# Editing a nanobody against an acyl-CoA-binding protein

Our target is the acyl-CoA-binding protein from Cytophagia: MSLQDTFENAVKSAHSLNDRPSNDNLLKMYGLYKQATEGDNNEEPPGGFDFKAAAKHNAWKKLEGTSKEDAMTQYIDLIEQLKSA

Our starting nanobody, numbered sequentially along its chain, is: QVQLQESGGGLVQAGGSLRLSCAASGIPDNTGAMAWYRQTPGKQRERIAIINADGKAKYVDSVKGRFTISRDDAKNTMYLQMNSLIPEDTAVYYCNLRRIDFGDITEFWGRGTQVTVSS

In silico complex, binder last:
């Protein structure tokens, strides 16, 4: 099974995780997904009062320089940890 | 809009069985987790069973071996088979659907159905 196929399966599994992830893990899931699918964050930071959008933007921005393949691997590992909870 | 509708509740004698259904509408491709909760007066709502989109189920100890959760995605319906019922199972039972989308959690609740187990 390819890395891409394994990543796609992890994305599907993430929709129905039995236990609610922590807010930190939700942000990690978002950032890793965006880095894996789109690469480095080149978007403008959101406005100053949308703290959730700012946290999501920063979670992706922190991964700048991580290859798409490394982001896929980290995403897969995170989802497997959350599934075994 | 997503709506969840429970059915199958009612009055049953101890030792009996009931099958609860939860029909989901307004969500044409349900890849979320579905769960049954129950609540007795004066207590917090308790998750008793959950089933993910792959069909893997988890149960609390008090219902394990007696209750079975299942889902039929073609009908967009979840079930709870309740066997060997005891008076302590008396509660309002709620259907829950939770979907995690790219860092966001969306949750939906049914209105609940009363299950009453008489001794």
């Amino acid at each position: 099974m390819s890395l891409q196929d394994t990543f796609e399966n992890a994305v599907k599994s993430a929709h129905s995780l039995n236990d609610r992830p922590s807010n930190d893990n939700l942000l990690k899931m978002y950032g890793l997904y965006k880095q894996a699918t789109e690469g480095d964050n080149n978007e403008e930071p959101p406005g100053g009062f949308d703290f959730k959008a700012a946290a999501k933007h920063n979670a992706w921005k922190k991964l700048e320089g991580t290859s798409k393949e490394d982001a896929m691997t980290q995403y897969i590992d995170l989802i497997e940890q959350l599934k075994s909870a | 809009q997503v709506q969840l509708q429970e059915s199958g509740g009612g009055l049953v004698q101890a030792g009996g069985s009931l099958r609860l259904s939860c029909a989901a509408s307004g969500i044409p491709d349900n890849t979320g987790a579905m769960a049954w909760y129950r609540q007795t007066p004066g207590k917090q709502r308790e998750r008793i069973a959950i089933i993910n989109a792959d069909g893997k189920a988890k149960y609390v100890d008090s219902v394990k071996g007696r209750f079975t959760i299942s889902r039929d995605d073609a009908k967009n319906t979840m079930y709870l088979q309740m066997n060997s019922l005891i008076p302590e199972d008396t509660a309002v039972y709620y259907c829950n659907l939770r979907r995690i989308d790219f860092g966001d959690i969306t949750e939906f609740w049914g209105r609940g159905t009363q299950v009453t187990v008489s001794s």

Every structure and outcome we discuss is a computed prediction, plausible but unverified by experiment.

## N52E

Here's the takeaway for N52E: predicted binding deteriorates sharply. In the parent sequence, our best design so far, N52 sits in CDR2 and rests against the target's S16. With glutamate there, the nanobody cannot be placed reliably on the target, so we have no new contacts to read. The extra length, the charge or both may be responsible.

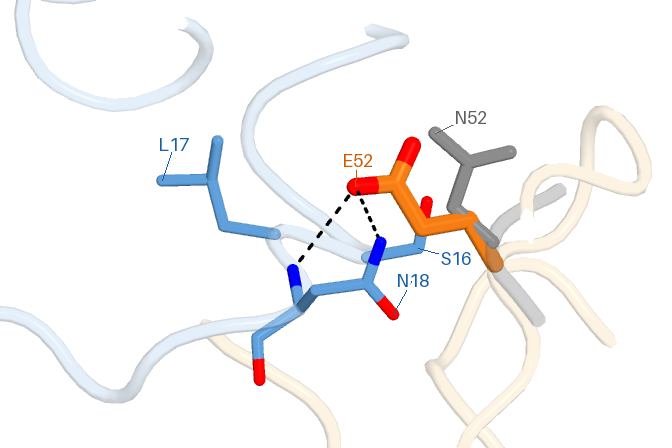
N52E near target S16, L17 and N18, with the old side chain gray, the new one orange and target residues blue. Each close-up shows one of several predicted models, with close polar atoms joined by dashes; a bond that most other predictions lack is treated as absent in the text.

## N52K

The complex between the target and the N52K variant is predicted to be far weaker than with the parent sequence. Again, the binding arrangement becomes uncertain. Since opposite charges fare alike, we might infer that the spot beside target S16 takes poorly to a long, charged side chain of either sign. We keep N52.

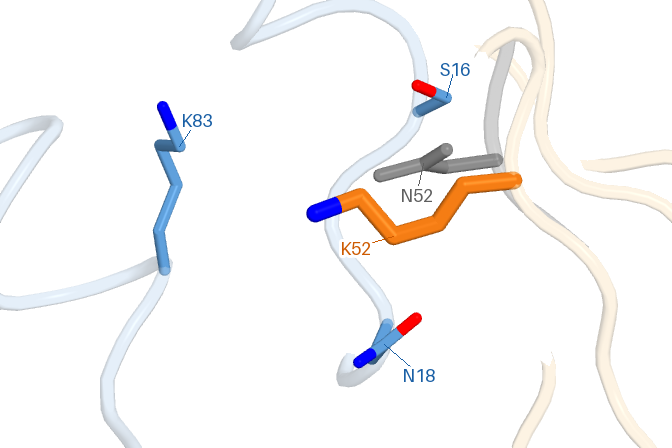
N52K with target S16, N18 and K83.

## I100V

The predicted effect of I100V on binding, judged against the parent sequence, is a reduction. I100, in CDR3, hydrogen-bonds through its backbone to target H15 and nestles against target H15, L17 and P21. Valine preserves the hydrogen bonding but, one carbon shorter, no longer reaches L17. That looser fit probably outweighs a new backbone hydrogen bond from binder K56 to target N18.

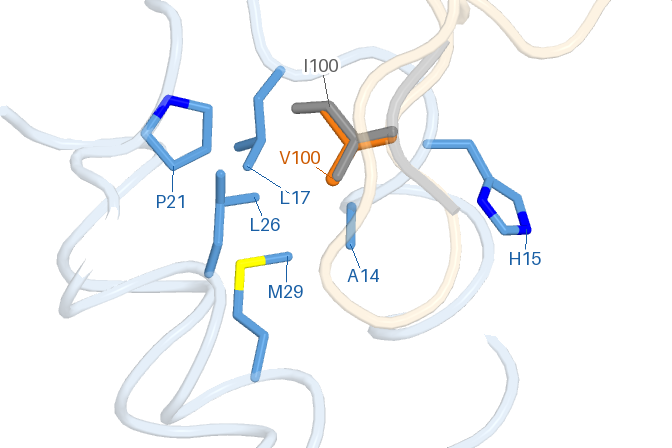
I100V with target A14, H15, L17, P21, L26 and M29.

## I100T

The I100T variant is expected to be a weaker binder than the parent sequence. Threonine still holds target H15 but lets go of L17 and P21, while binder N52 picks up contact with target N18. Notice that the backbone hydrogen bonds survive again, which suggests that the loss comes from the smaller, more polar side chain. Isoleucine stays.

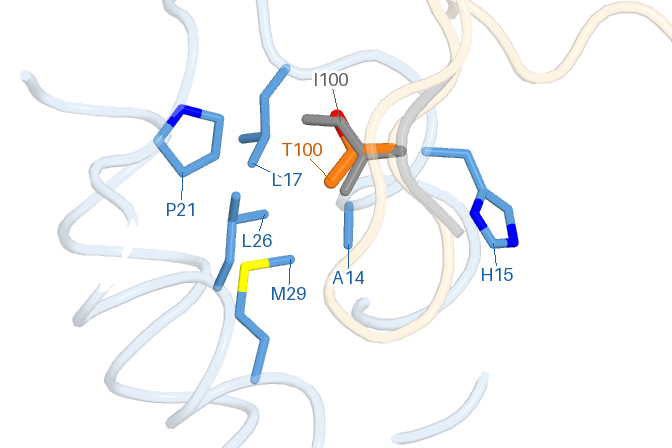
I100T with target A14, H15, L17, P21, L26 and M29.

## R98G

Now, when it comes to R98G, modelled binding gets much worse. R98 reaches from CDR3 to hydrogen-bond with the target backbone at L17 and N18, a job well suited to arginine's guanidinium group. Glycine has no side chain to do this and may also loosen the loop. This design yields no dependable bound structure, so both explanations remain inferences.

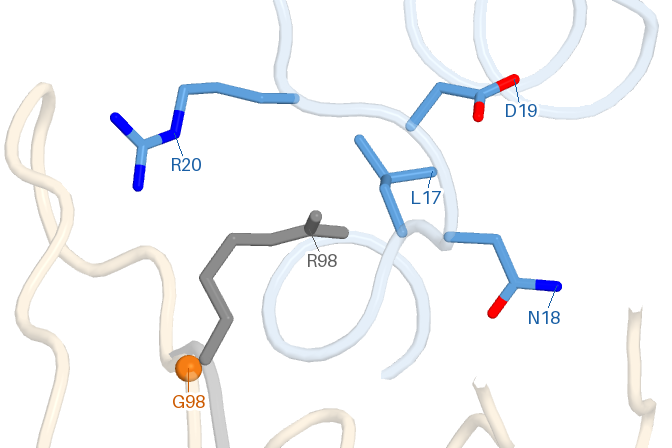
R98G with target L17, N18, D19 and R20.

## G32A

Here's the takeaway for G32A: predicted binding holds about steady. This CDR1 position only grazes target H15 and S16, with or without the added methyl group. Binder R99 gains a hydrogen bond to target H15, but with no clear benefit, and we stay with the starting sequence.

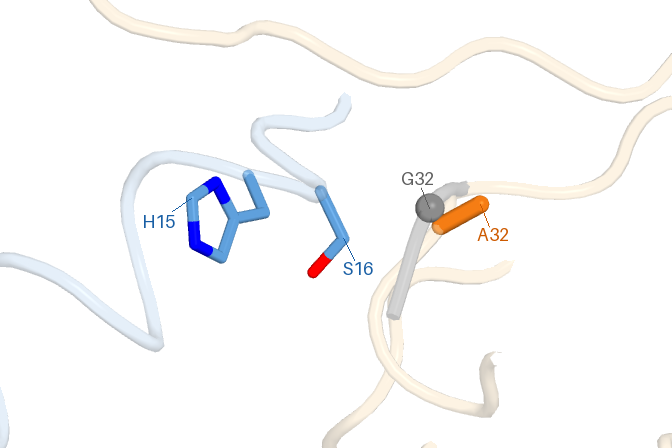
G32A with target H15 and S16.

## A53W

The A53W complex is predicted to hold together much less tightly than that of the parent sequence. A53, in CDR2, makes a backbone hydrogen bond to target S16. Tryptophan retains it, spreads over target K12, S13 and S16, and hydrogen-bonds to the K12 backbone. Binder T31 also gains a hydrogen bond to target H15.

So why the drop? Binder I100 loses a backbone hydrogen bond to that same histidine. Perhaps making room for the bulky ring shifts the nanobody enough to strain its grip elsewhere.

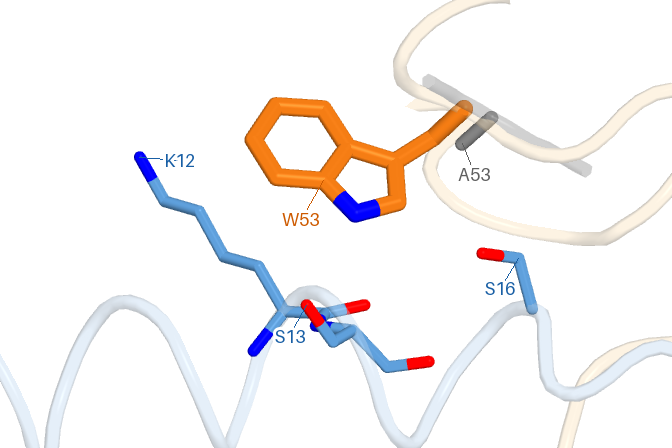
A53W with target K12, S13 and S16.

## D54E

The computed effect of D54E on binding, judged against the parent sequence, is an improvement. Aspartate at this CDR2 position hardly reaches target S13. Glutamate carries the same charge one methylene farther, hydrogen-bonding to S13 and forming a salt bridge with target K83, so reach is the likely explanation.

Backbone hydrogen bonds also appear from binder K56 to target N18, and from binder F102 to the target's own K56. We carry D54E forward in the parent sequence.

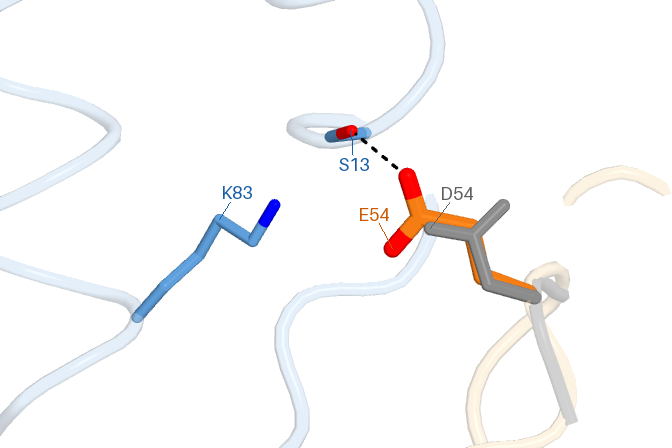
D54E with target S13 and K83.

## T31I, I50L and R98Y

The variant combining T31I, I50L and R98Y is predicted to be a far weaker binder than the parent sequence. Before the edits, T31 in CDR1 touches target H15, I50 in CDR2 touches target N18, and R98 bonds to the target backbone. Afterwards, we have no trustworthy placement. R98G makes the lost arginine a reasonable suspect, but we cannot separate these edits.

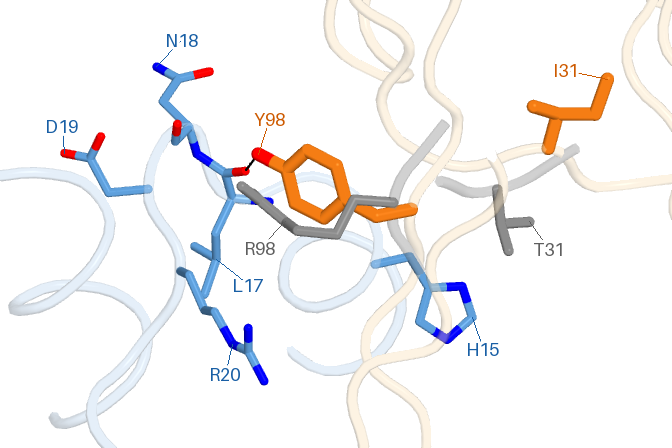
R98Y and T31I with target H15, L17, N18, D19 and R20.

## I100Y

Now, when it comes to I100Y, predicted binding gets worse. Tyrosine keeps the backbone hydrogen bonds to target H15 and still meets L17 and P21, but it leans on target R20 in place of H15. Meanwhile, binder R98 loses its hydrogen bonds to target L17 and N18, and binder K58 comes away from N18. The large ring seems to fit at its neighbors' expense.

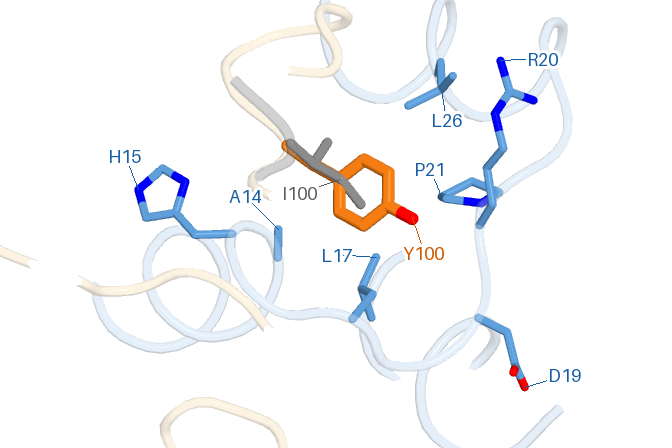
I100Y with target A14, H15, L17, D19, R20, P21 and L26.

## F102L

Here's the takeaway for F102L: predicted binding improves. In the parent sequence, this CDR3 phenylalanine lies against target Y30 and Y33. Leucine keeps the Y33 contact and the backbone hydrogen bond to target K56, but gives up Y30. Elsewhere, binder N52 gains contact with target N18, and binder D101 loses a hydrogen bond to target H15.

A smaller, more flexible hydrophobic side chain may settle more easily here, though the contacts don't clearly explain the gain. F102L joins D54E in the parent sequence.

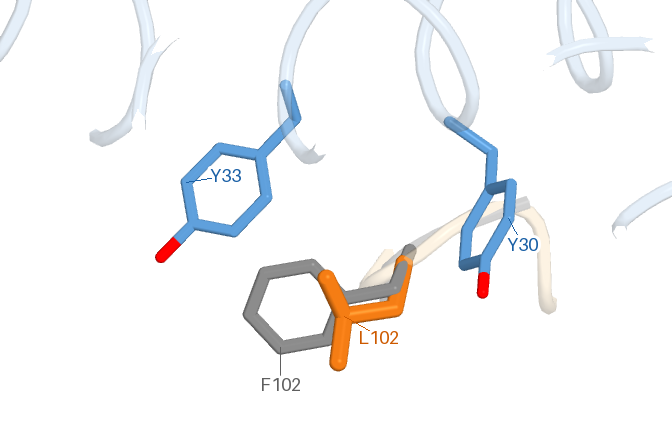
F102L with target Y30 and Y33.

## G32M

The complex between the target and the G32M variant is modelled as about as tight as with the parent sequence. Glycine skims target H15 and S16, and methionine, for all its length, only brushes S16. As with alanine, the side chain apparently finds little to engage. The parent sequence is unchanged.

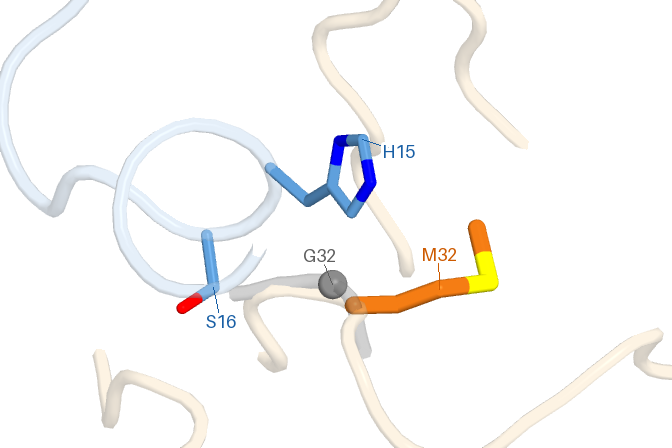
G32M with target H15 and S16.

## I51R, N52S and K56H

The predicted effect of I51R, N52S and K56H together is a large reduction in binding relative to the parent sequence. All sit in CDR2. Position 51 still scarcely meets target N18, and positions 52 and 56 keep their backbone hydrogen bonds to it. Serine stays against target S16 but loses asparagine's snug fit with N18, and binder R99 stops resting on target H15. These modest changes don't fully explain such a drop, and we can't blame any single edit.

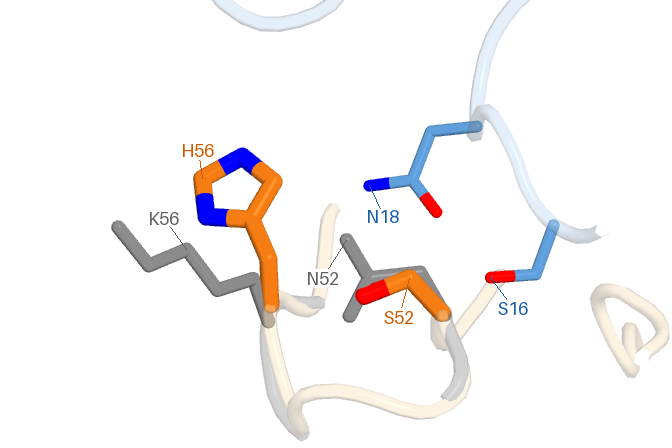
N52S and K56H with target S16 and N18.

## T31S, G32M and I105V

The variant carrying T31S, G32M and I105V is expected to be a stronger binder than the parent sequence. In CDR1, S31 retains contact with target H15, and M32 only brushes target S16. In CDR3, V105 sits against target R20 and L26, as isoleucine does.

The gains appear nearby: binder R98 now lies against target R20, and binder R99 hydrogen-bonds to target H15. Trimming side chains may let the loops settle closer. G32M alone is roughly neutral, but we can't apportion credit within the combination. All three edits go forward.

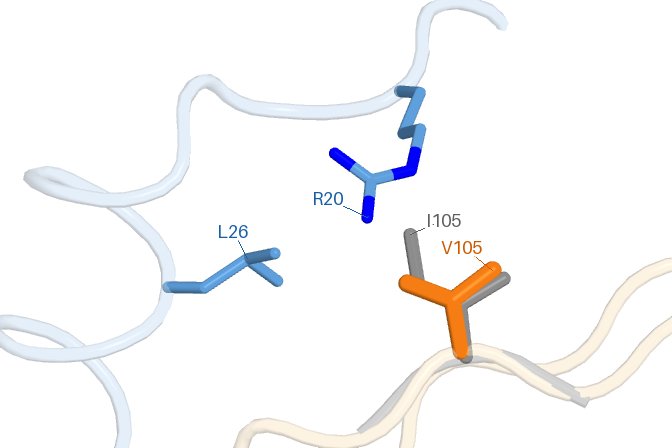
I105V with target R20 and L26.

## I100T in the updated parent sequence

Now, when it comes to I100T in this background, predicted binding gets much worse. Of isoleucine's contacts, only the backbone-to-backbone hydrogen bond with target H15 remains, and the packing against H15, L17 and P21 is gone. Binder K58 also leaves target N18, and binder L102 loses a contact with target Y30 that is present again in this parent sequence. Once more, threonine appears too small and polar for this patch.

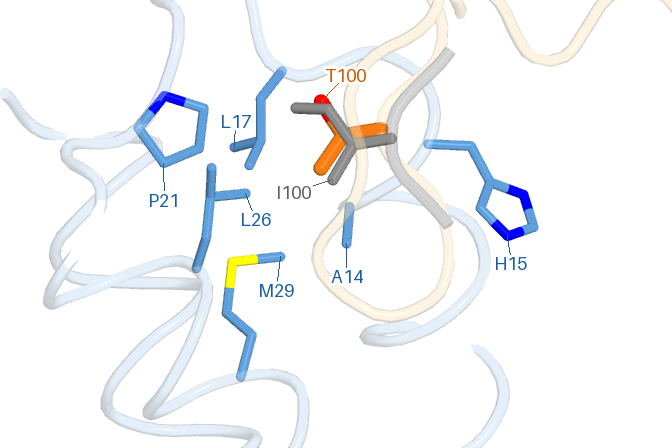
I100T with target A14, H15, L17, P21, L26 and M29.

## I50M

Here's the takeaway for I50M: computed binding deteriorates. Either side chain touches target N18, but the surroundings change. Binder N52 trades its backbone hydrogen bond to N18 for a side-chain one, binder K58 loses its hydrogen bond to the target's A85 backbone, and binder R98 slips off target R20. The stiffer, branched isoleucine may support this arrangement better, and we keep it.

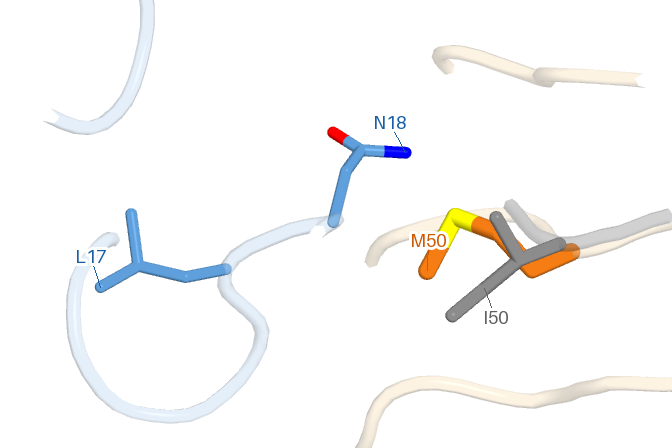
I50M with target L17 and N18.

## A33Q

The complex between the target and the A33Q variant is predicted to be much less tight than with the parent sequence. Both alanine and glutamine at this CDR1 position touch target S16, yet with glutamine, binder K58 loses its contact with target N18 and its hydrogen bond to target A85. The longer side chain plausibly acts as a wedge where alanine allows a close approach.

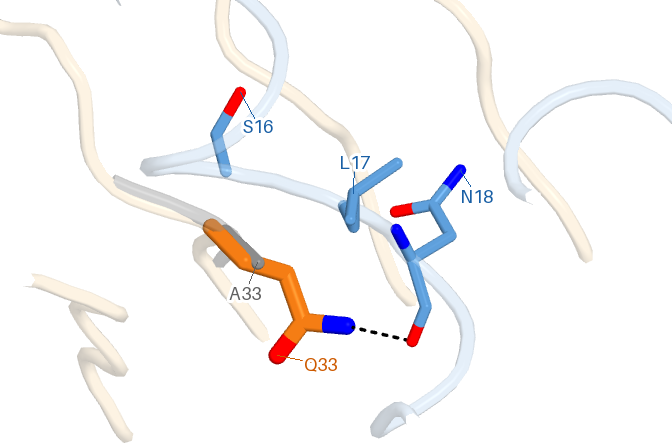
A33Q with target S16, L17 and N18.

## The resulting nanobody

Our best design overall carries T31S, G32M, D54E, F102L and I105V. It is predicted to bind far better than the starting nanobody, and its interface is modelled with confidence.

Here is its sequence: QVQLQESGGGLVQAGGSLRLSCAASGIPDNSMAMAWYRQTPGKQRERIAIINAEGKAKYVDSVKGRFTISRDDAKNTMYLQMNSLIPEDTAVYYCNLRRIDLGDVTEFWGRGTQVTVSS

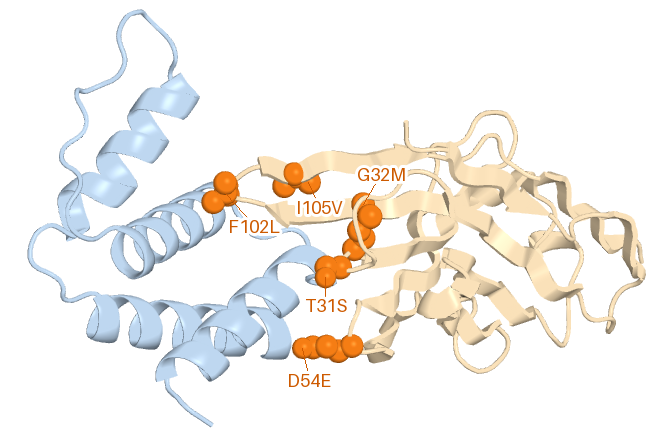
The whole final complex, with the target pale blue, the binder pale orange and side chains that differ from the start as orange spheres.

## What this target wants

The predictions favor a binder that grips the target's H15 to P21 stretch closely. At binder position 100, they prefer isoleucine, which covers target H15, L17 and P21 together as valine, threonine and tyrosine do not. They favor arginine at 98 for bonding to the target backbone, and asparagine at 52 and isoleucine at 50 against target N18. Binder R47 and K58 pair with target D19, and binder D104 with target K52 and K56, although no edit tests those salt bridges.

Around that core, the predictions reward small adjustments: glutamate at 54 to reach target S13 and K83, leucine at 102 beside target Y30 and Y33, and S31, M32 and V105 as a set. Position 32 tolerates alanine or methionine with little effect of its own.

They argue against bulk at binder positions 33 and 53, long charged side chains at 52, and giving up R98 or I100. Above all, they favor adding contacts in ways that leave the central grip intact.